# Mutating a nanobody against pyrroline-5-carboxylate reductase

The surface this nanobody covers is a largely hydrophobic patch, formed by a helix, neighbouring strands and the loops at their edges. It belongs to pyrroline-5-carboxylate reductase from Flavobacteriaceae, and the sequence shown may be only part of that protein.

Target: MKVLVIGAGNMGLTYAEGMSKSKLLKKKNIMVLDKSEEKLQALHKIAHFDAFDALEDCVPKADIIFVAVKPYHAEDVFKSIQALVKPQQIIISIMQV

Starting nanobody: QVQLQESGGGLVQAGGSLRLSCAASGTTSSIIIMGWYRQAPGKERELVAGIFIPGNPNYADSVKSRFTISRDNAKNTVYLQMNSLKPEDTAVYYCAALSVGPTVSEYWGQGTQVTVSS

Predicted structure:
């Protein structure tokens, strides 16, 4: 069971940290992606996440994908993952729910 | 809030079968994972099986091939079919759910006893 959180802003990181405390998910199965070098460095200091900067390295591995970016980035993110996603994967937008 | 109610536990001879049920009620629309844990006397609670909603099931190695998790979306109910039961499967079985709404919340049932006699 693998979960990907796209976006390591306040909301994305809050959700990733909340899921990391769950007994239903193993911490090694929580992936977080952000393209910001500053946020990537912060993620690497958090030992219980797999941090990524490239969508192709993590999107195909996920069962559930959370899109936790600001609304003005969401369209670009969706276009970027369109060729990578599989029919069985679940995509959830935190910003719209 | 989410409430989880397990049923189907009991006493069974080794080699037998049981089917556990877990019905979810309350604010269930944000549940993304349901699963089963077990705790034998003197041991830590361990994952048995889980399922994404919707998605593929996942199993502990010790129960692969023998146990099957399934889901009825219309009833918000998850089942654990346990076949070829062994005395070491004796434990309290707990249903659990992970909900991702405004916050991430984890819910647990009260547990159901499964006892496998040799």
């Amino acid at each position: 069971m693998k979960v990907l959180v796209i976006g390591a802003g306040n909301m994305g990181l809050t959700y990733a940290e909340g899921m990391s405390k769950s007994k239903l998910l193993k911490k090694k199965n929580i992936m977080v992606l952000d393209k910001s070098e500053e946020k990537l460095q912060a993620l690497h200091k958090i030992a219980h996440f797999d941090a990524f900067d490239a969508l192709e390295d993590c999107v195909p591995k996920a069962d559930i994908i959370f899109v936790a970016v600001k609304p003005y980035h969401a369209e670009d993110v969706f276009k970027s993952i369109q060729a990578l996603v599989k029919p069985q994967q679940i995509i959830i937008s935190i910003m719209q729910v | 809030q989410v409430q989880l109610q397990e049923s189907g536990g009991g006493l069974v001879q080794a080699g037998g079968s049981l089917r556990l049920s877990c019905a979810a009620s309350g604010t269930t629309s944000s549940i993304i994972i349901m699963g089963w844990y077990r705790q034998a006397p003197g041991k830590e609670r361990e994952l048995v099986a889980g399922i994404f909603i919707p998605g593929n099931p996942n199993y502990a190695d010790s129960v692969k091939s023998r146990f099957t998790i399934s889901r009825d979306n219309a009833k918000n109910t998850v089942y654990l079919q346990m076949n070829s039961l062994k005395p070491e499967d004796t434990a309290v079985y707990y249903c659990a759910a992970l909900s991702v709404g405004p916050t991430v919340s984890e819910y647990w049932g009260q547990g159901t006893q499964v006892t496998v006699s040799s």

All structures and binding effects described here are predicted by computer, and none has been measured. Residues are numbered sequentially along each chain, not by an antibody numbering scheme. Each candidate is made from the baseline, the best design so far, and compared with it.

## 1. Position 106

The first mutation is E to T at position 106, in the binder's CDR3. The glutamate hydrogen-bonds to the target's S22 and to the backbone of K23 and L24.

By the model, this candidate is less likely to bind, and it is dropped. No reliable pose emerges. Threonine is shorter and uncharged, so it probably cannot reach and hold this loop as glutamate does.

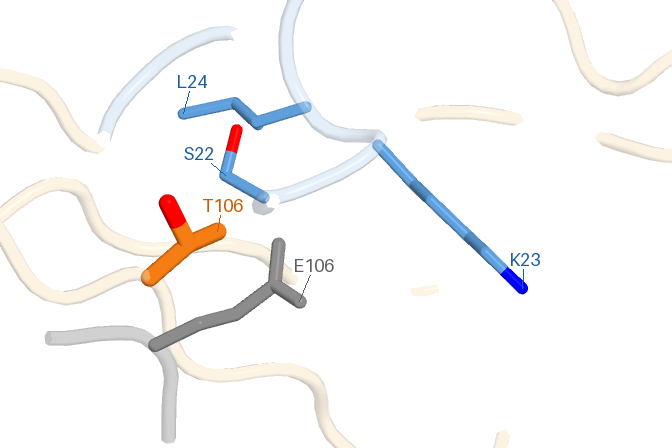
E to T at position 106 beside target S22, K23 and L24, with the old side chain gray, the new one orange and the target's residues blue. Throughout, dashed lines are the polar contacts of just the one model drawn; only those that persist from model to model count as bonds in the text.

## 2. Position 52

In CDR2, the mutation is F to W at position 52. The phenylalanine rests against the target's M1, D63 and I64.

The predicted chance of binding hardly moves, so the baseline stays. Tryptophan meets the same residues, which suggests that the larger ring fits but adds nothing useful.

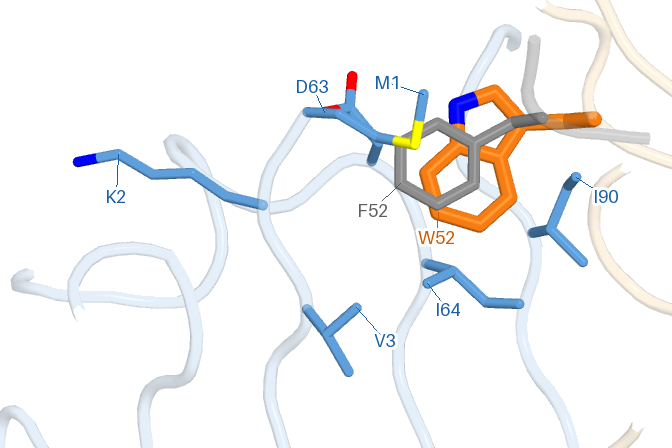
F to W at position 52, with target M1, D63 and I64.

## 3. Positions 96 and 100

This candidate combines A to Y at position 96 with V to M at position 100, both in CDR3. The alanine touches the target's L24, and the valine lies against its Y15 and F66.

The model finds the pair less likely to bind, and neither is kept. The complex cannot be placed with confidence. Tyrosine may crowd L24, but the two effects cannot be separated.

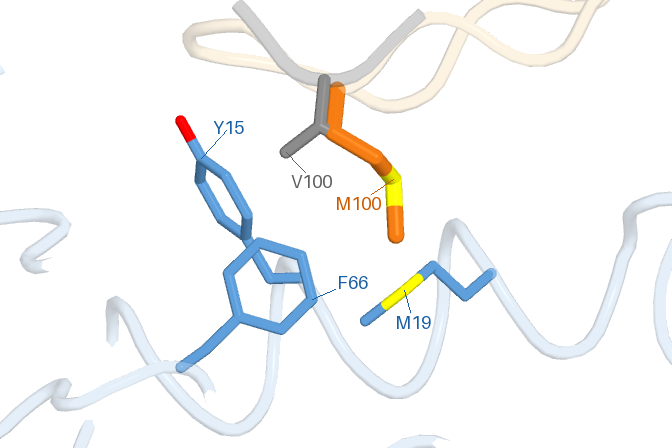
V to M at position 100, laid onto the earlier pose, with target Y15, M19 and F66.

## 4. Position 102

Next comes P to R at position 102, where the CDR3 proline only grazes the target's Y15.

The candidate is about as likely to bind as the baseline, by the model, and proline stays. R102 hydrogen-bonds to Y15 through its backbone. That bond does not use the charged side chain, and it brings no evident gain.

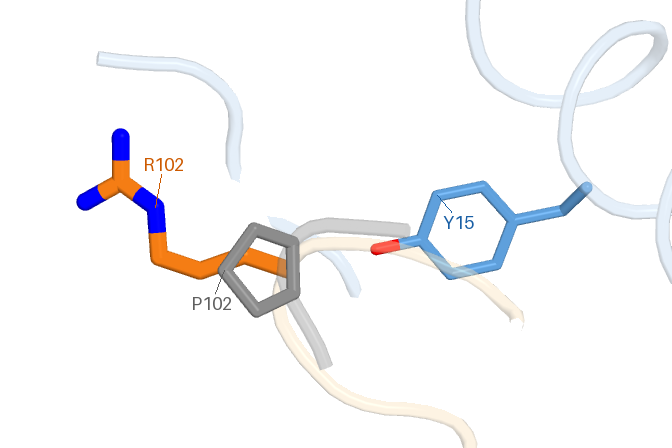
P to R at position 102, with target Y15.

## 5. Position 104

The mutation is V to W at position 104. This CDR3 valine sits on the target's helix, against Y15, G18 and M19.

Binding becomes less likely in the model, so valine remains. The prediction gives no dependable pose. Glycine has no side chain, and G18 probably leaves a shallow hollow that suits valine but is too small for tryptophan.

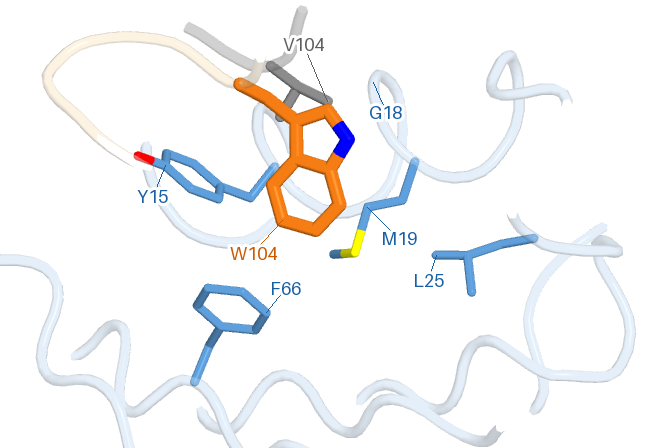
V to W at position 104, with target Y15, G18 and M19.

## 6. Position 100

Here the mutation is V to Y at position 100, the valine that contacts the target's Y15 and F66.

By the model, this candidate is more likely to bind, and it becomes the baseline. Y100 keeps both aromatic partners and also reaches the target's I92, so its ring probably fills this hydrophobic site more fully. The rest of the interface shifts too: the binder's I33 gains the target's L24 and its F52 gains L25, while its A96 leaves L24 and its E106 loses the bonds to the loop backbone.

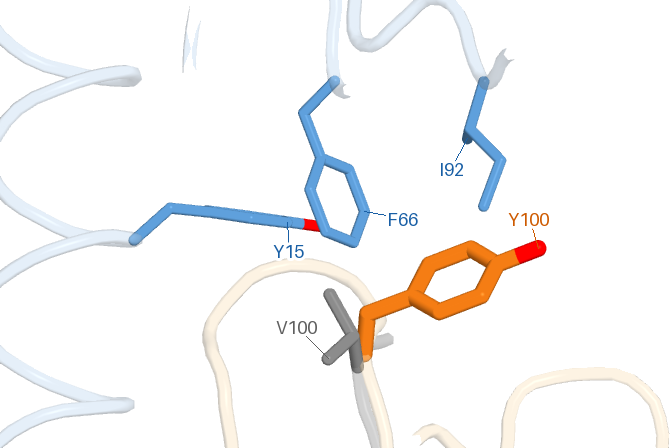
V to Y at position 100, with target Y15, F66 and I92.

## 7. Position 58

In CDR2, the mutation is N to R at position 58. The asparagine makes only slight contact with the target's L24.

The model rates the candidate less likely to bind, and it is set aside. R58 forms a salt bridge with the target's D63, and the binder's E106 regains its bonds to the loop backbone. However, binder residues I33, F52 and L98 lose contact with target L24, L25 and S22, respectively. In this pose, the lost packing may outweigh the polar gains.

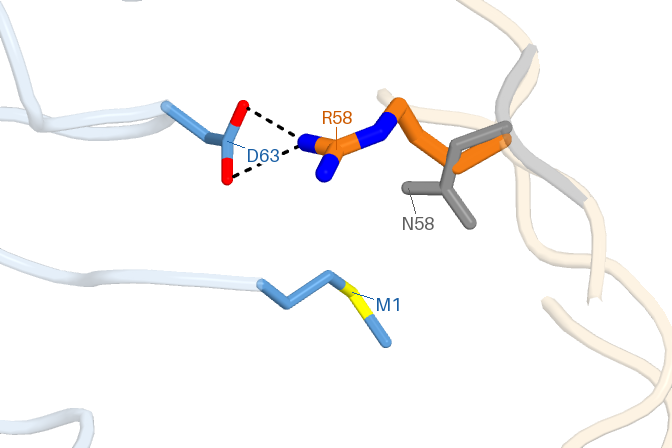
N to R at position 58, with the old binder laid onto the new pose, near target M1 and D63.

## 8. Positions 52 and 58

This candidate pairs F to M at position 52 with N to R at position 58. The phenylalanine now touches the target's M1, K2 and L25, and the asparagine brushes its L24.

Together they make binding less likely, by the model, and the baseline holds. M52 contacts the target's M1, D63, I64 and I90, and R58 again pairs with D63. The binder's Y37 loses its hydrogen bond to the target's K23, and its R45 comes near that lysine's like charge. Arginine alone is already unfavorable on this baseline, so the result says little about methionine.

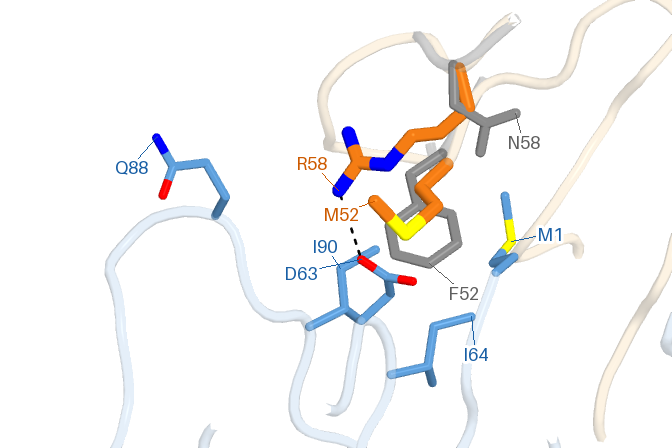
F to M at position 52 and N to R at position 58, with the old binder laid onto the new pose, near target M1, D63, I64 and I90.

## 9. Position 56

The mutation is N to F at position 56, a CDR2 residue that just skims the target's M1.

This candidate is less likely to bind, according to the model, and is discarded. Its pose is uncertain, and the old residue's faint contact does not explain the loss.

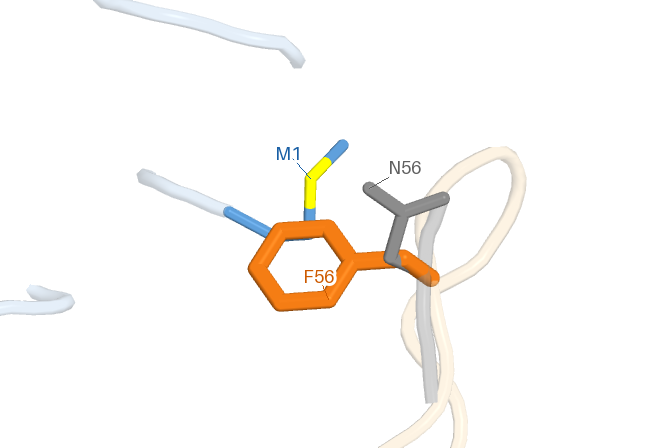
N to F at position 56, laid onto the earlier pose, with target M1.

## 10. Position 98

In CDR3, the mutation is L to Y at position 98. The leucine nestles against the target's S22 and L25.

The modelled chance of binding falls sharply, so leucine stays. No trustworthy pose is found. Space beside this loop is probably tight, with little room for a long, rigid ring and its hydroxyl.

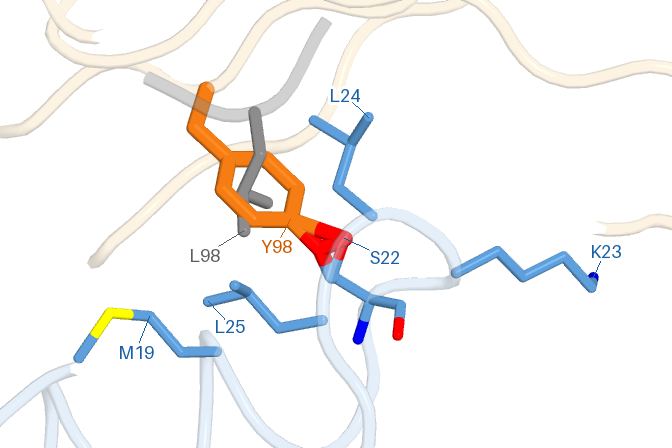
L to Y at position 98, with target S22, L24 and L25.

## 11. Position 32

The mutation is I to V at position 32, in CDR1. The isoleucine leans on the target's strand residues I64 and F66.

By the model, the candidate is less likely to bind, and it is not kept. V32 still touches I64 but no longer reaches F66, while contacts elsewhere are both gained and lost. Removing a carbon probably leaves this hydrophobic site underfilled.

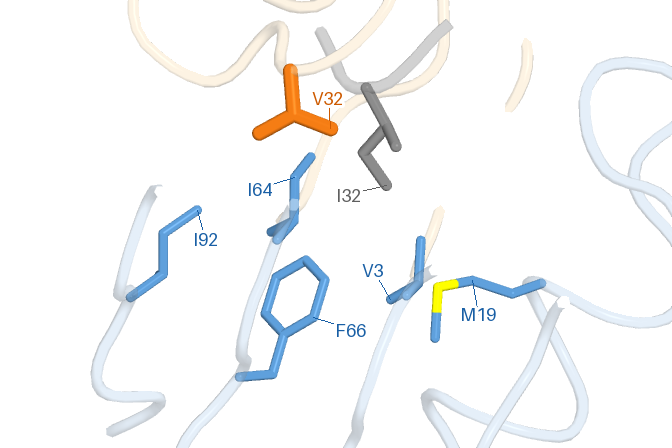
I to V at position 32, with target I64 and F66.

## 12. Position 106

Next is E to R at position 106. In this baseline, the glutamate lies against the target's S22 and hydrogen-bonds to it.

The model makes this candidate far less likely to bind, and glutamate remains. The binder has no well-defined placement. Arginine cannot replace glutamate as a hydrogen-bond acceptor, and it brings positive charge toward the target's K21 and K23. That could explain why it fares worse than neutral threonine does.

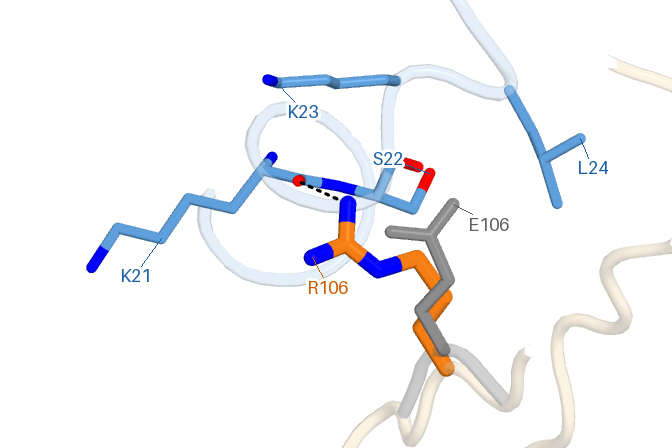
E to R at position 106, with target K21, S22, K23 and L24.

## 13. Positions 32 and 54

This candidate carries I to F at position 32 and P to T at position 54. The isoleucine contacts the target's I64 and F66, and the CDR2 proline contacts its I90.

The pair is more likely to bind, by the model, and both mutations enter the baseline. F32 keeps its partners and adds the target's M19. T54 stays on I90, now joined by the binder's I53. Better filling at position 32 would agree with the valine result, but replacing proline may also relax CDR2, so neither mutation can take the credit alone.

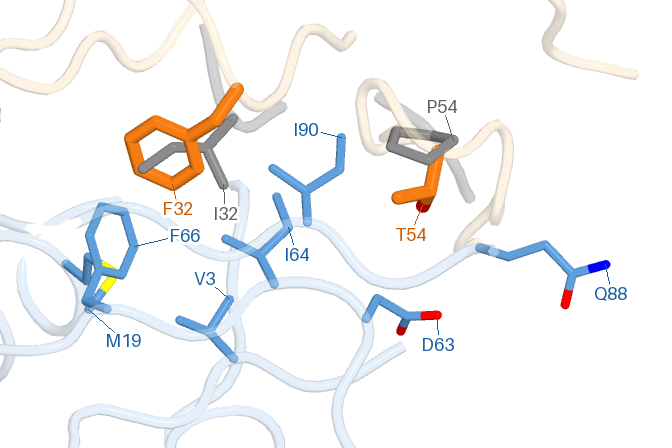
I to F at position 32 and P to T at position 54, with target M19, I64, F66 and I90.

## 14. Position 52

The mutation is F to M at position 52, this time alone. The phenylalanine now touches the target's M1, K2, V3, L25, D63 and I64.

In the model, the candidate is far more likely to bind, and it becomes the baseline. M52 gives up V3 and L25 but keeps the rest. The binder's I33 leaves the target's M1, while binder I53, L98 and T103 gain target I64, L24 and T14, respectively. Flexible methionine may let its neighbours settle in a way that rigid rings do not. Its earlier, unfavorable appearance came with R58 and without F32 and T54, so the benefit may depend on context.

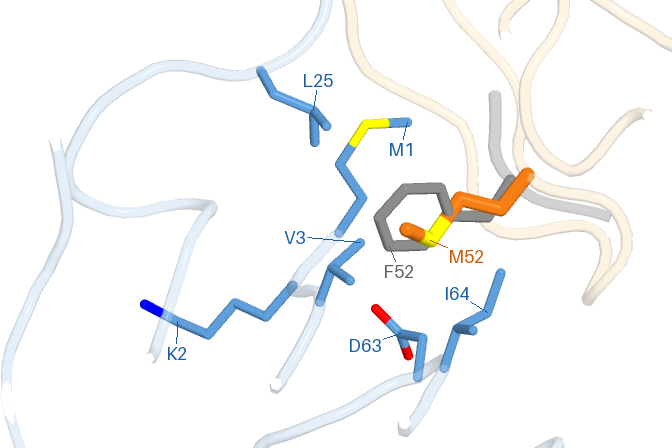
F to M at position 52, with target M1, K2, D63 and I64.

## 15. Position 58

On this baseline, N to R at position 58 replaces an asparagine that rests on the target's M1.

By the model, binding is about equally likely, so asparagine stays. R58 touches the target's M1 and K26, with no salt bridge to D63, and the binder's N56 loses packing against D63. Repulsion from K26 may offset the added contact. Arginine here helps in neither setting.

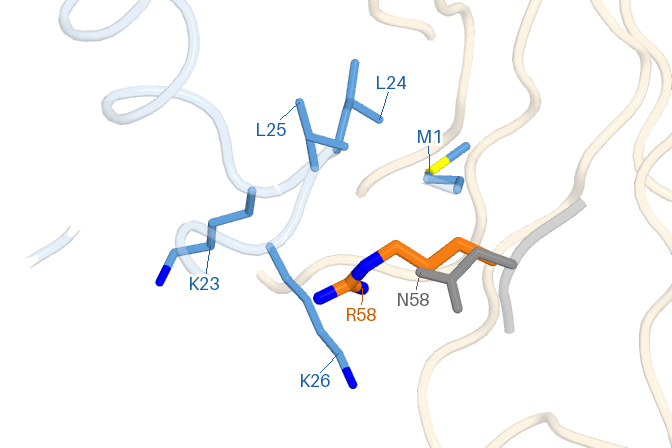
N to R at position 58, with target M1 and K26.

## 16. Position 57

The mutation is P to V at position 57, where the CDR2 proline lies at the fringe of the target's M1.

The model sees little change in the likelihood of binding, and proline is retained. Valine is just as peripheral, which probably explains the small effect, although the binder's N56 loses a hydrogen bond to the target's D63.

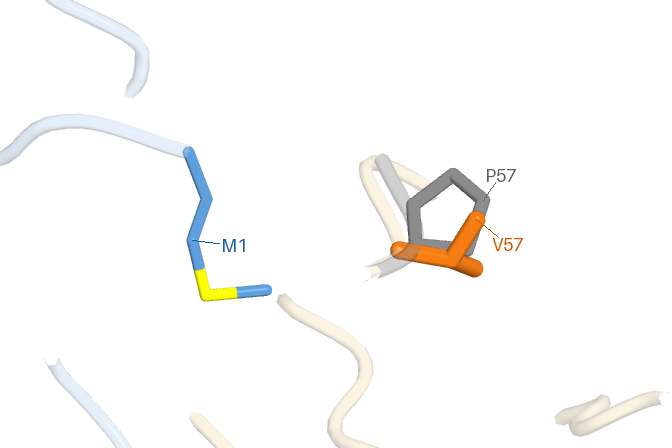
P to V at position 57, with target M1.

## What this target wants from a binder

The best design is candidate 14, which carries F32, M52, T54 and Y100. By the model, it is far more likely to bind than the starting nanobody, and its interface is predicted with confidence.

Final nanobody: QVQLQESGGGLVQAGGSLRLSCAASGTTSSIFIMGWYRQAPGKERELVAGIMITGNPNYADSVKSRFTISRDNAKNTVYLQMNSLKPEDTAVYYCAALSYGPTVSEYWGQGTQVTVSS

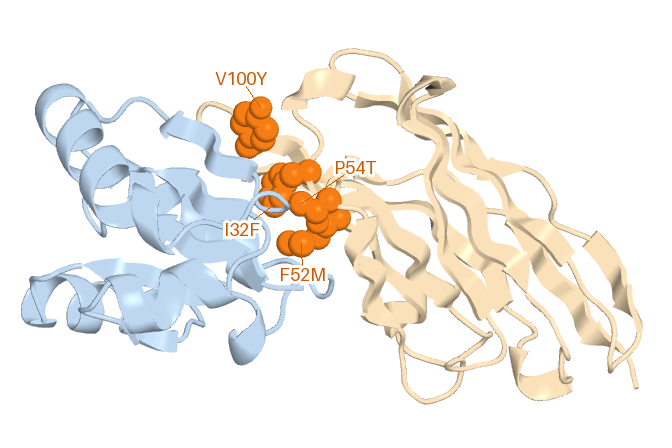
The final complex, with the target pale blue, the binder pale orange and the side chains that differ from the start as orange spheres.

The predictions favor filling the hydrophobic patch with side chains sized to each site. An aromatic at binder position 100 suits the target's Y15, F66 and I92. The binder's F32, introduced together with T54, covers the target's M19, I64 and F66. In that setting, flexible methionine is favored at position 52, beside the target's M1 and I64.

The tighter sites favor compact residues: V104 over the target's G18, and L98 against its S22 to L25 loop. That loop also takes hydrogen bonds from the binder's Y37 and acidic E106.

The predictions argue against large rings at binder positions 56, 98 and 104, a smaller residue at 32, and threonine or especially arginine at 106. Arginine at 58 or 102 brings no predicted gain, even when it adds a salt bridge or hydrogen bond.